# An antibody Fv against the chaperone NapD

The target is the chaperone NapD from Thalassotalea, and the binder is an antibody Fv made of a heavy chain (VH) and a light chain (VL). The structures and binding outcomes described here all come from a model's predictions, not from measurements, so whether any of these designs really binds is unknown. Residues are numbered sequentially along each chain as shown.

Target sequence: MNNVEYHVASFVAHVMPEDIDELSELINLQQGGQVHAVSEDGKIVFTIEASSHKAVDHLIAPIQIHKKVMSLSPVYHQYLNEQQAS

Starting design: VH: EVQLQQSGAELVKPGASVKLSCKASGYTLTSGAIYWVKQRPGQGPEWIGEIVPKFDLEKFNEKFKSKATLTVDKSSSTAYIQLSSLTSEDSAVYYCSSGLLPNLGGGQFEYWGQGTTLTVSS VL: DVVMTQTPKFLLVSAGDRVTITCKASQSVDDFLAWYQQKPGQSPKLLIYYADKRFTGVPDRFTGSGYGTDFTFTISAVQAEDLAVYFCQQSLDYPYTFGGGTKLEIK

Co-folded model of the target and the binder:
């Protein structure tokens, strides 16, 4: 029996104000990634929706390693289990 | 449609370095990821690494981190791999590949160059 | 590294036969699994991504299924032009890894 999980994780990335648009675009290009809010001082609030904790980690890796990202803080992680129909 | 044109075959001596090119057309380098792959005869491919020019991102297979350097010339839409300290183990076909699906740098090798054969021989 | 084990390594079939190739991952890769075709003397071509989605222009006879560690690739009615090596590739864990390939030959 295959278990398919549905994960939602939220993060705050801190970038320079001039880099908000670029990093917001990177985040939105990740499958399941969505920017929800930005601040004038360079904070970007976003979520990642994915199939597992490992998939969340994979999808945030480009953001986490980006030279213009000063910090990346997890805020919240929730998941649900769903049985996959066959 | 995306086309990736790779440089011609190379015959080099052990200890040398070589730089292989991959020119994109029908595709801007700022819209996707470029992957590099090594394939020896009769074997499956090995992922060397990737570069995402729009975001100045790169990632390497640790096996190749000291062997390979990836660069891009955005003005000519050309990606490069430089291989250093060559040995006979580096003899292979080297492919560039691109990915335009969601998850930039996410490992879907959608389009492939024709490959460049590298032979390292004393 | 995630090891991708393909079986069988070699198939000799007749045109019209149904072909099934399996790929087993040493740990879960969710649905981050692709299948490629490499014809003799050519570069690989993407056939299937995310375990079961056909890439643009790929004929209906090519299908994929699976989730987690066990994946199946099927050619419903093999044609002469399908002579190639087929391999799977996972993209959940770095480094991305490929299977060793399955060589398909037509009688």
């Amino acid at each position: 029996m295959n278990n398919v999980e549905y994960h939602v994780a939220s993060f705050v990335a801190h970038v320079m104000p001039e880099d908000i648009d670029e990093l917001s675009e990177l985040i939105n290009l990740q499958q399941g990634g969505q920017v929800h809010a930005v601040s004038e001082d360079g904070k970007i609030v976003f979520t990642i929706e994915a199939s597992s904790h490992k998939a969340v980690d994979h999808l945030i890796a480009p953001i986490q390693i980006h030279k213009k990202v000063m910090s990346l803080s997890p805020v919240y992680h929730q998941y649900l289990n769903e049985q996959q129909a066959s | 449609e995306v086309q990736l044109q790779q440089s011609g075959a190379e015959l080099v001596k052990p200890g040398a370095s070589v730089k292989l090119s991959c020119k994109a057309s029908g595709y801007t380098l700022t819209s996707g990821a470029i992957y590099w792959v090594k394939q020896r005869p009769g074997q499956g491919p090995e992922w060397i690494g990737e570069i995402v020019p729009k975001f100045d991102l790169e990632k390497f297979n640790e096996k190749f981190k000291s062997k390979a350097t990836l660069t891009v010339d955005k003005s000519s839409s050309t990606a490069y791999i430089q291989l250093s300290s060559l040995t006979s183990e580096d003899s292979a076909v080297y492919y560039c590949s691109s990915g335009l699906l969601p998850n930039l740098g996410g490992g879907q090798f959608e389009y492939w160059g024709q490959g460049t054969t590298l032979t390292v021989s004393s | 590294d995630v090891v991708m084990t393909q079986t069988p390594k070699f198939l000799l079939v007749s045109a019209g036969d149904r072909v099934t190739i399996t790929c087993k991952a040493s740990q879960s890769v969710d649905d981050f699994l692709a299948w490629y075709q490499q014809k003799p003397g050519q570069s690989p071509k993407l056939l299937i991504y995310y375990a079961d989605k056909r890439f643009t222009g790929v004929p209906d006879r090519f299908t994929g299924s699976g989730y987690g560690t066990d994946f199946t690739f099927t050619i419903s009615a093999v044609q002469a032009e399908d002579l190639a090596v087929y391999f799977c590739q996972q993209s959940l864990d770095y480094p991305y890894t490929f299977g060793g390939g399955t060589k398909l030959e037509i009688k």

## The starting design

Q: How does the starting design sit on the target?

A: In the model, it covers a helical surface and the loops beside it. From VH CDR-H2, Phe55 packs on target Glu22, Glu25, Leu26 and Leu29, while Lys54 forms a salt bridge with target Glu25. CDR-H3 reaches target Leu29, Gln31 and Leu59. VL covers the other side: Asp30 hydrogen-bonds to target Ser51 and Ser52, Asp93 forms a salt bridge with target Lys54, and Leu92, Tyr94 and Tyr96 pack around target Lys54, Ala55 and His58.

## VH lysine in place of Gly106, VL tyrosine in place of Ser28 and Leu92

Q: In CDR-H3, Gly106 has no steady target contact. In CDR-L1, Ser28 only grazes target Lys54. In CDR-L3, Leu92 packs on target Lys54 and Ala55, and its backbone hydrogen-bonds to target His58. Does the variant with all three replacements weaken or strengthen the association of the binder with the target?

A: It weakens it greatly, by prediction, and the starting design stays the running best. The model finds no reliable placement for the variant, so its new contacts cannot be read. One possible reason is that tyrosine is bulkier and more polar than the leucine it replaces at position 92.

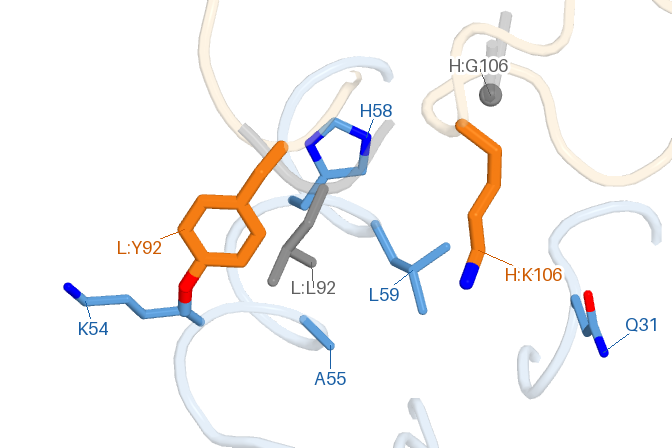
Close-up of VL tyrosine in place of Leu92 and VH lysine in place of Gly106, with the old side chains gray, the new ones orange, and target residues Gln31, Lys54, Ala55, His58 and Leu59 blue. Throughout, dashed lines are the polar contacts of just the one model drawn; the description keeps to bonds found in a majority of the models.

## VH valine in place of Ala33, aspartate in place of Asn103 and Glu110

Q: Asn103, in CDR-H3, hydrogen-bonds to target Gln31 and packs on Gln31 and Leu59. Ala33 (CDR-H1) and Glu110 (CDR-H3) have no steady target contact. Would these replacements be a step backward for this binder?

A: No, a step forward: predicted binding improves, and this variant becomes the running best. Asp103 itself makes only slight contact with target Leu29 and Gln31. Elsewhere, VL Gln27 and the backbone of VL Ser28 now hydrogen-bond to target Lys54, and VH Lys54 packs on target Glu25. The contacts do not show which replacement deserves credit.

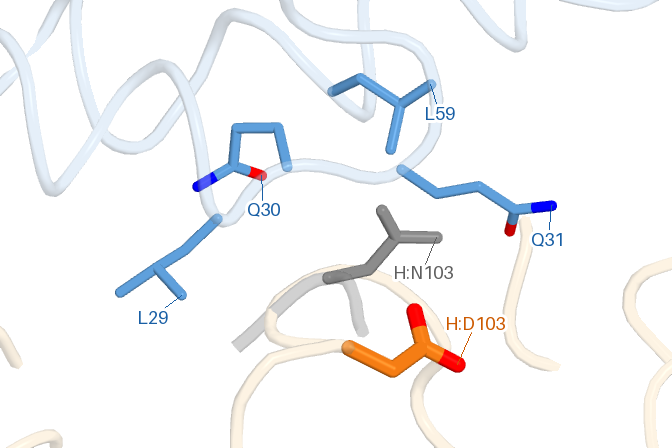
Close-up of VH aspartate in place of Asn103, with target residues Leu29, Gln30, Gln31 and Leu59.

## VH isoleucine in place of Asp103, VL asparagine in place of Asp30, VL histidine in place of Tyr50

Q: Asp103 lightly touches target Leu29 and Gln31. In CDR-L1, Asp30 hydrogen-bonds to target Ser51 and Ser52 and packs on Ser51. In CDR-L2, Tyr50 hydrogen-bonds to target Gln31 and packs on it. Please excuse the basic question, but what do these replacements do to affinity for the target?

A: They reduce it sharply in the prediction, and the running best is unchanged. The model cannot settle the variant on the target. Losing the negative charge of Asp30 beside two polar serines may contribute, but the three replacements cannot be separated.

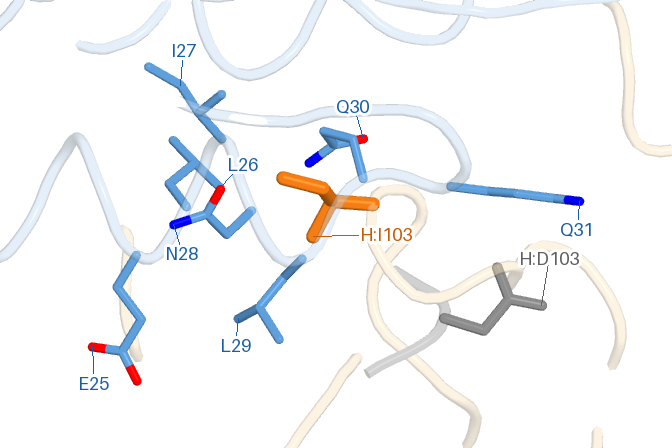
Close-up of VH isoleucine in place of Asp103, laid onto the earlier design's pose, with target residues Glu25 through Gln31.

## VH isoleucine in place of Leu104, VL tyrosine in place of Phe32, VL threonine in place of Ser91

Q: In CDR-H3, Leu104 packs on target Leu29 and pairs with it backbone to backbone. In CDR-L1, Phe32 packs on target Ala55 and His58. In CDR-L3, the backbone of Ser91 hydrogen-bonds to target His58. Does this variant weaken or strengthen the association of the binder with the target?

A: It weakens it, according to the model, so the running best stays. Ile104 still packs on target Leu29 and adds Pro62, but its backbone bond to Leu29 is no longer seen. Tyr32 and Thr91 make only glancing contact. A looser fit at several points is a plausible reason.

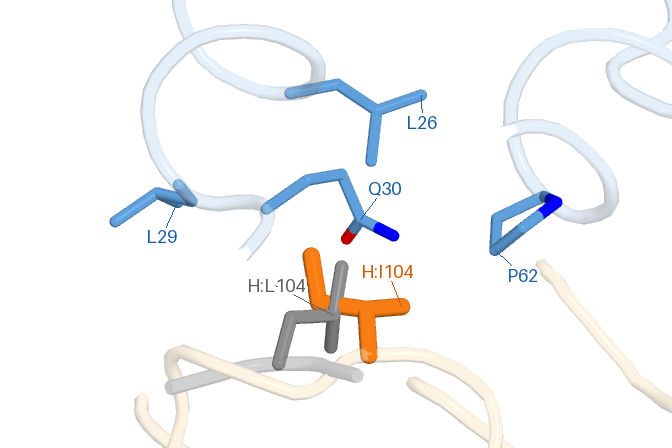
Close-up of VH isoleucine in place of Leu104, with target residues Leu26, Leu29, Gln30 and Pro62.

## VH phenylalanine in place of Leu101, VL leucine in place of Asp93

Q: Leu101, in CDR-H3, packs on target Leu29. Asp93, in CDR-L3, packs on target Lys54 and forms a salt bridge with it. Would this pair of replacements be a step backward for this binder?

A: Yes, predicted binding worsens by a wide margin, and the running best is kept. No dependable pose emerges. Leucine has no charge to pair with target Lys54, which probably hurts, though the larger Phe101 may share the blame.

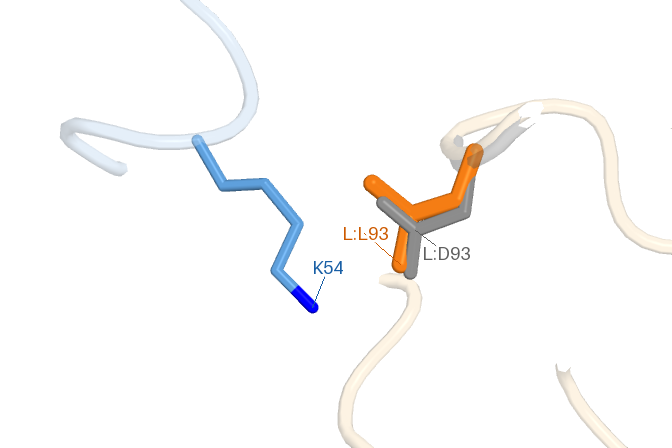
Close-up of VL leucine in place of Asp93, laid onto the earlier design's pose, with target residue Lys54.

## VH proline in place of Leu100, VL glycine in place of Ser91

Q: Leu100, in CDR-H3, has no steady target contact. Ser91, in CDR-L3, reaches target His58 through its backbone. Please excuse the basic question, but what does this variant do to affinity for the target?

A: It reduces it greatly, by prediction, and the running best does not change. The variant's position on the target is too uncertain to read. The earlier contacts offer no clear explanation, since neither side chain holds the target.

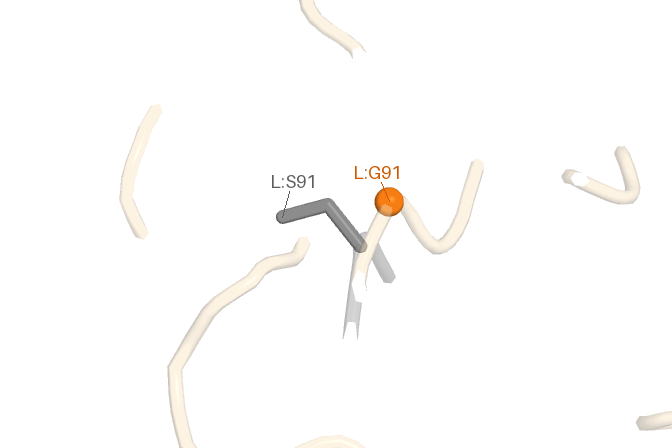
Close-up of VL glycine in place of Ser91, with no target residue close enough to be drawn.

## VH lysine in place of Pro102, VL tyrosine in place of Phe32, VL glycine in place of Ser91

Q: Pro102, in CDR-H3, brushes target Leu29. Phe32 packs on target Ala55 and His58, and the backbone of Ser91 bonds to His58. Does this variant weaken or strengthen the association of the binder with the target?

A: It does neither to any clear degree in the prediction, and the running best stays in place. Gly91 keeps the backbone bond to His58, as expected when the side chain is not involved. Tyr32 still packs on Ala55 and Lys102 still brushes Leu29, while VH Leu104 loses its contacts with Leu29.

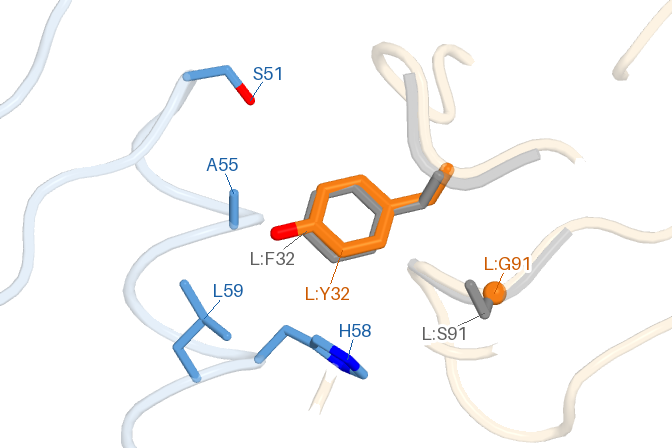
Close-up of VL tyrosine in place of Phe32 and glycine in place of Ser91, with target residues Ser51, Ala55, His58 and Leu59.

## VH valine in place of Ile34, VH lysine in place of Pro102, VL isoleucine in place of Tyr50

Q: Ile34, in CDR-H1, has no steady target contact, and Pro102 only brushes target Leu29. Tyr50 hydrogen-bonds to target Gln31 and packs on it. Would these replacements be a step backward for this binder?

A: No, a step forward: the model expects better binding, and this variant becomes the running best. Ile50 gives up the contact with Gln31, but the backbone of VH Leu104 now pairs with that residue. VH Leu57 also loses its packing on target Pro62 and Ile65, so the contacts do not fully explain the gain.

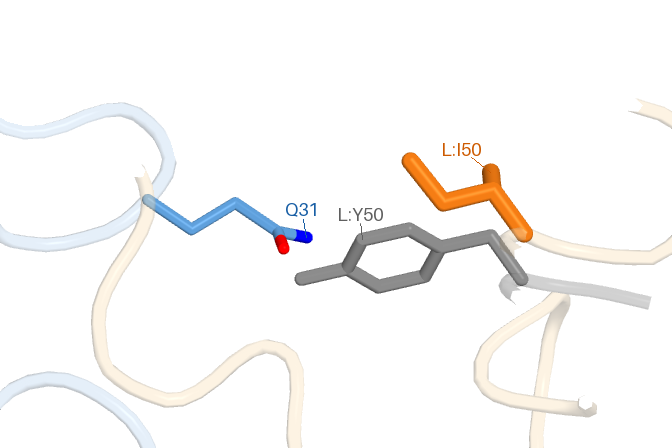
Close-up of VL isoleucine in place of Tyr50, with target residue Gln31.

## VH leucine in place of Phe55, VH glutamate in place of Gly105, VL tyrosine in place of Asp31

Q: In CDR-H2, Phe55 packs on target Glu22, Glu25, Leu26 and Leu29, and its backbone bonds to His66. In CDR-H3, the backbone of Gly105 bonds to target His58. In CDR-L1, Asp31 grazes target Ser51. Please excuse the basic question, but what do these replacements do to affinity for the target?

A: They reduce it severely in the prediction, so the running best remains. The model has no firm placement to offer. Leucine lacks the broad aromatic ring of Phe55, a likely but unproven factor.

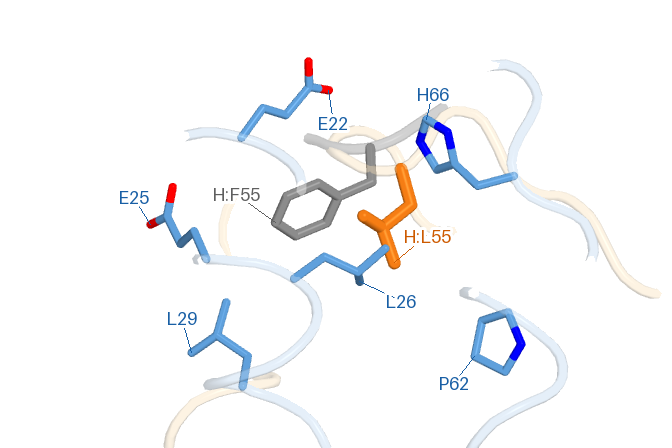
Close-up of VH leucine in place of Phe55, laid onto the earlier design's pose, with target residues Glu22, Glu25, Leu26, Leu29, Pro62 and His66.

## VH isoleucine in place of Phe55, VL serine in place of Asp30

Q: Phe55 fills the same patch of target glutamates and leucines, and Asp30 holds target Ser51 and Ser52. Does this variant weaken or strengthen the association of the binder with the target?

A: It weakens it greatly, the model predicts, and the running best stands. Again the pose is unreliable. Isoleucine is also smaller than phenylalanine and has no ring, which may matter, but the change at Asp30 is not isolated.

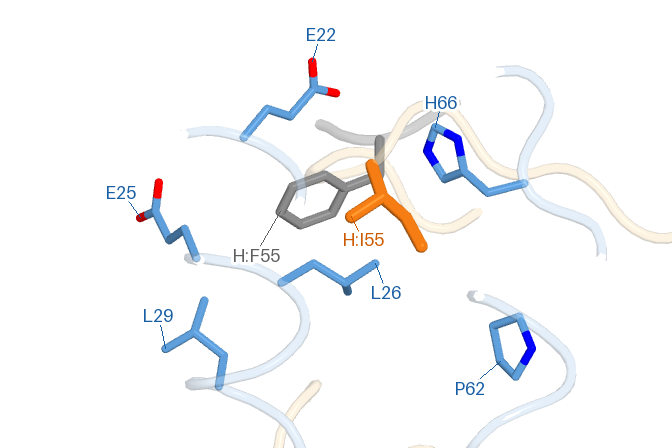
Close-up of VH isoleucine in place of Phe55, with target residues Glu22, Glu25, Leu26, Leu29, Pro62 and His66.

## VH lysine in place of Phe55, VL asparagine in place of Asp93 and Tyr94

Q: Phe55 packs on target Glu22, Glu25, Leu26 and Leu29. Asp93 pairs with target Lys54, and Tyr94 packs on target His58. Would these replacements be a step backward for this binder?

A: Yes, predicted binding worsens by a large margin, and the running best is retained. The variant finds no trustworthy seat. Lys55 could in principle suit the two glutamates, but Asn93 lacks the charge that pairs with target Lys54, a probable cost.

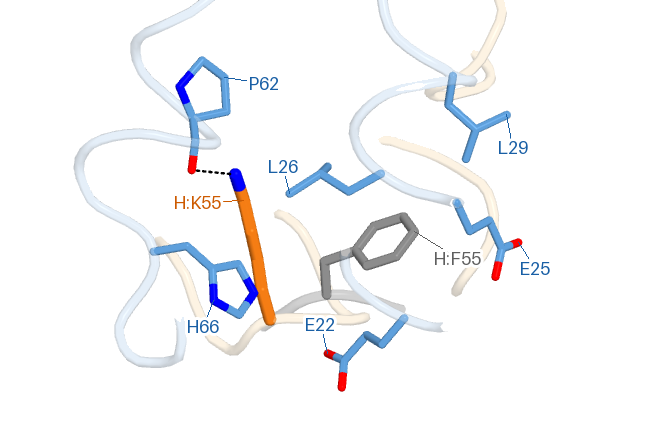
Close-up of VH lysine in place of Phe55, with target residues Glu22, Glu25, Leu26, Leu29, Pro62 and His66.

## VH serine in place of Gly105, VL glutamate in place of Phe32, VL valine in place of Leu92

Q: The backbone of Gly105 bonds to target His58. Phe32 packs on target Ala55. Leu92 packs on target Lys54 and Ala55, with a backbone bond to His58. Please excuse the basic question, but what does this variant do to affinity for the target?

A: It reduces it drastically, by prediction, leaving the running best as it is. No secure pose is found. Putting a charged glutamate where Phe32 packs on nonpolar Ala55 is a likely problem, though not an isolated one.

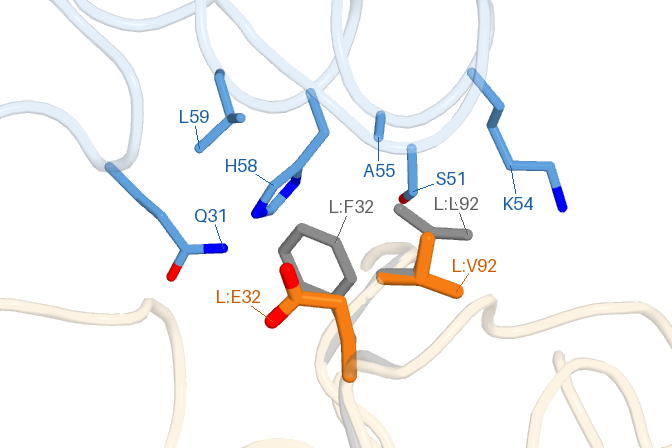
Close-up of VL glutamate in place of Phe32 and valine in place of Leu92, laid onto the earlier design's pose, with target residues Gln31, Ser51, Lys54, Ala55, His58 and Leu59.

## VH alanine in place of Gly99, proline in place of Leu100

Q: Both residues sit in CDR-H3 without steady target contact. Does this variant weaken or strengthen the association of the binder with the target?

A: It strengthens it, according to the model, and becomes the running best. Ala99 and Pro100 do not steadily touch the target either, so the contacts leave the gain unexplained. Pro100 also appears in the earlier variant with VL Gly91, which fares far worse: a replacement's effect can depend on its company and background.

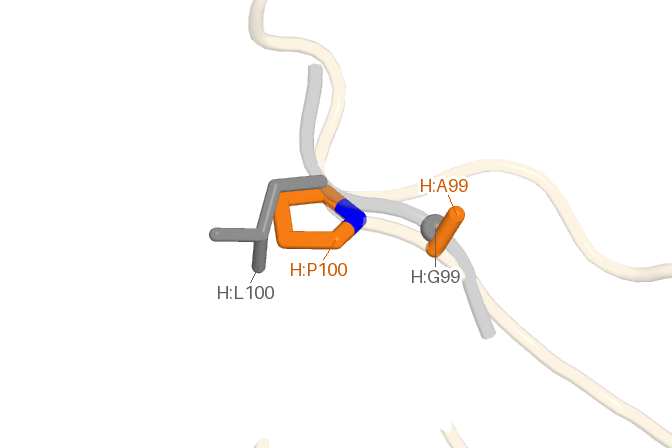
Close-up of VH alanine in place of Gly99 and proline in place of Leu100, with no target residue close enough to be drawn.

## VH phenylalanine in place of Leu57, VH arginine in place of Leu101, VL valine in place of Asp30

Q: In CDR-H2, Leu57 packs on target Leu26 and His66. Leu101 packs on target Leu29, and Asp30 hydrogen-bonds to target Ser51 and Ser52. Would these replacements be a step backward for this binder?

A: Yes, binding is predicted to worsen greatly, and the running best holds. The model cannot place the variant with confidence. Valine's side chain cannot hydrogen-bond to the serines as Asp30 does, which probably contributes.

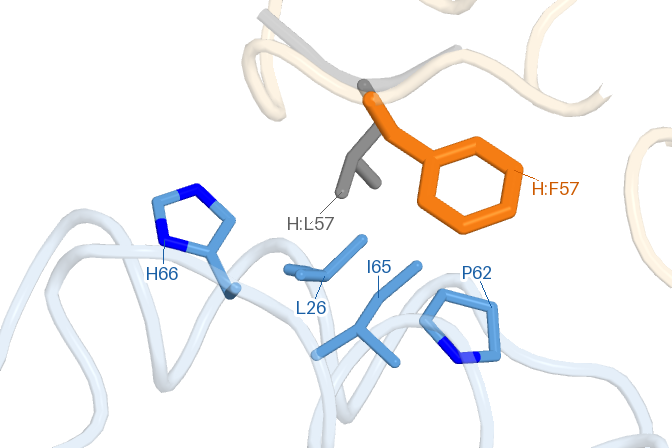
Close-up of VH phenylalanine in place of Leu57, laid onto the earlier design's pose, with target residues Leu26, Pro62, Ile65 and His66.

## VL glutamine in place of Ser28, serine in place of Asp30, leucine in place of Tyr96

Q: Ser28 grazes target Lys54, Asp30 bonds to target Ser51 and Ser52, and Tyr96, in CDR-L3, packs on target His58. Please excuse the basic question, but what do these replacements do to affinity for the target?

A: They reduce it in the prediction, and the running best stays. Gln28 gains a backbone bond to target Lys54, but Ser30 keeps only the bond to Ser52 and Leu96 has no steady contact. VH Leu57 also loses its packing. Losing the aromatic ring of Tyr96 beside His58 is one plausible reason.

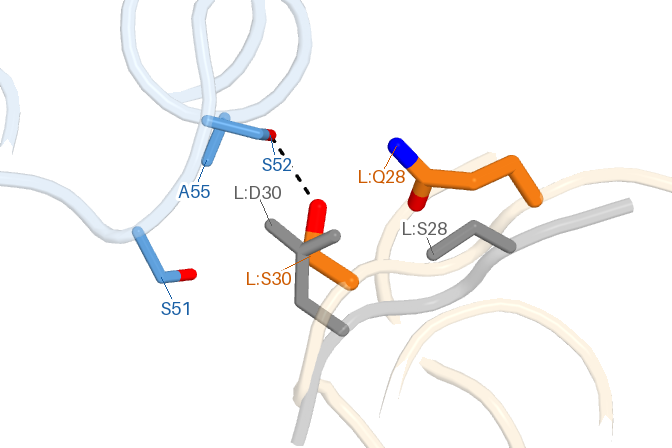
Close-up of VL serine in place of Asp30 and glutamine in place of Ser28, with target residues Ser51, Ser52 and Ala55.

## The overall best

Q: Which design comes out ahead?

A: It is the variant with VH Ala99 and Pro100, which also carries VH Val33, Val34, Lys102, Asp103 and Asp110, and VL Ile50. Its binding is predicted to be far better than that of the starting design, with a confident interface.

Final design: VH: EVQLQQSGAELVKPGASVKLSCKASGYTLTSGVVYWVKQRPGQGPEWIGEIVPKFDLEKFNEKFKSKATLTVDKSSSTAYIQLSSLTSEDSAVYYCSSAPLKDLGGGQFDYWGQGTTLTVSS VL: DVVMTQTPKFLLVSAGDRVTITCKASQSVDDFLAWYQQKPGQSPKLLIYIADKRFTGVPDRFTGSGYGTDFTFTISAVQAEDLAVYFCQQSLDYPYTFGGGTKLEIK

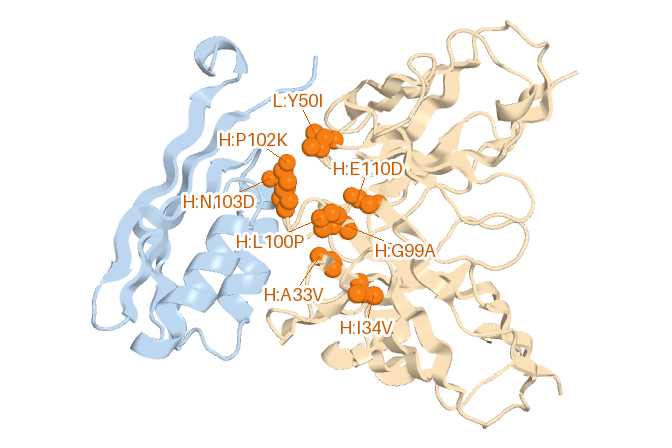
The whole final complex, with the target pale blue, the binder pale orange, and side chains that differ from the start shown as orange spheres.

## What this target wants from a binder

Q: Which positions carry the interface, and what does each need?

A: The predictions favor an aromatic residue at VH 55, over target Glu22, Glu25, Leu26 and Leu29; leucine, isoleucine and lysine all appear there in much weaker variants. They also favor keeping leucine at VH 57, 101 and 104, near target Leu26 and Leu29. VH Lys54 keeps its salt bridge with target Glu25 in the final design, though no replacement tests it.

On VL, acidic residues are favored at 30, facing target Ser51 and Ser52, and at 93, facing target Lys54. Leucine at 92 and tyrosine at 94 and 96 suit the surface around target Ala55 and His58. At 32, phenylalanine is the safer choice: tyrosine appears in one weaker variant and one roughly equal one, glutamate in a much weaker one.

Q: What is best avoided, and where is there freedom?

A: The predictions advise against removing the charge at VL 30 or 93, or the ring at VH 55. Freedom appears at VL 50, where isoleucine is accepted despite losing a hydrogen bond, and at CDR-H3 positions with little target contact. Because replacements always come in groups, every one of these lessons is an inference, not an isolated effect.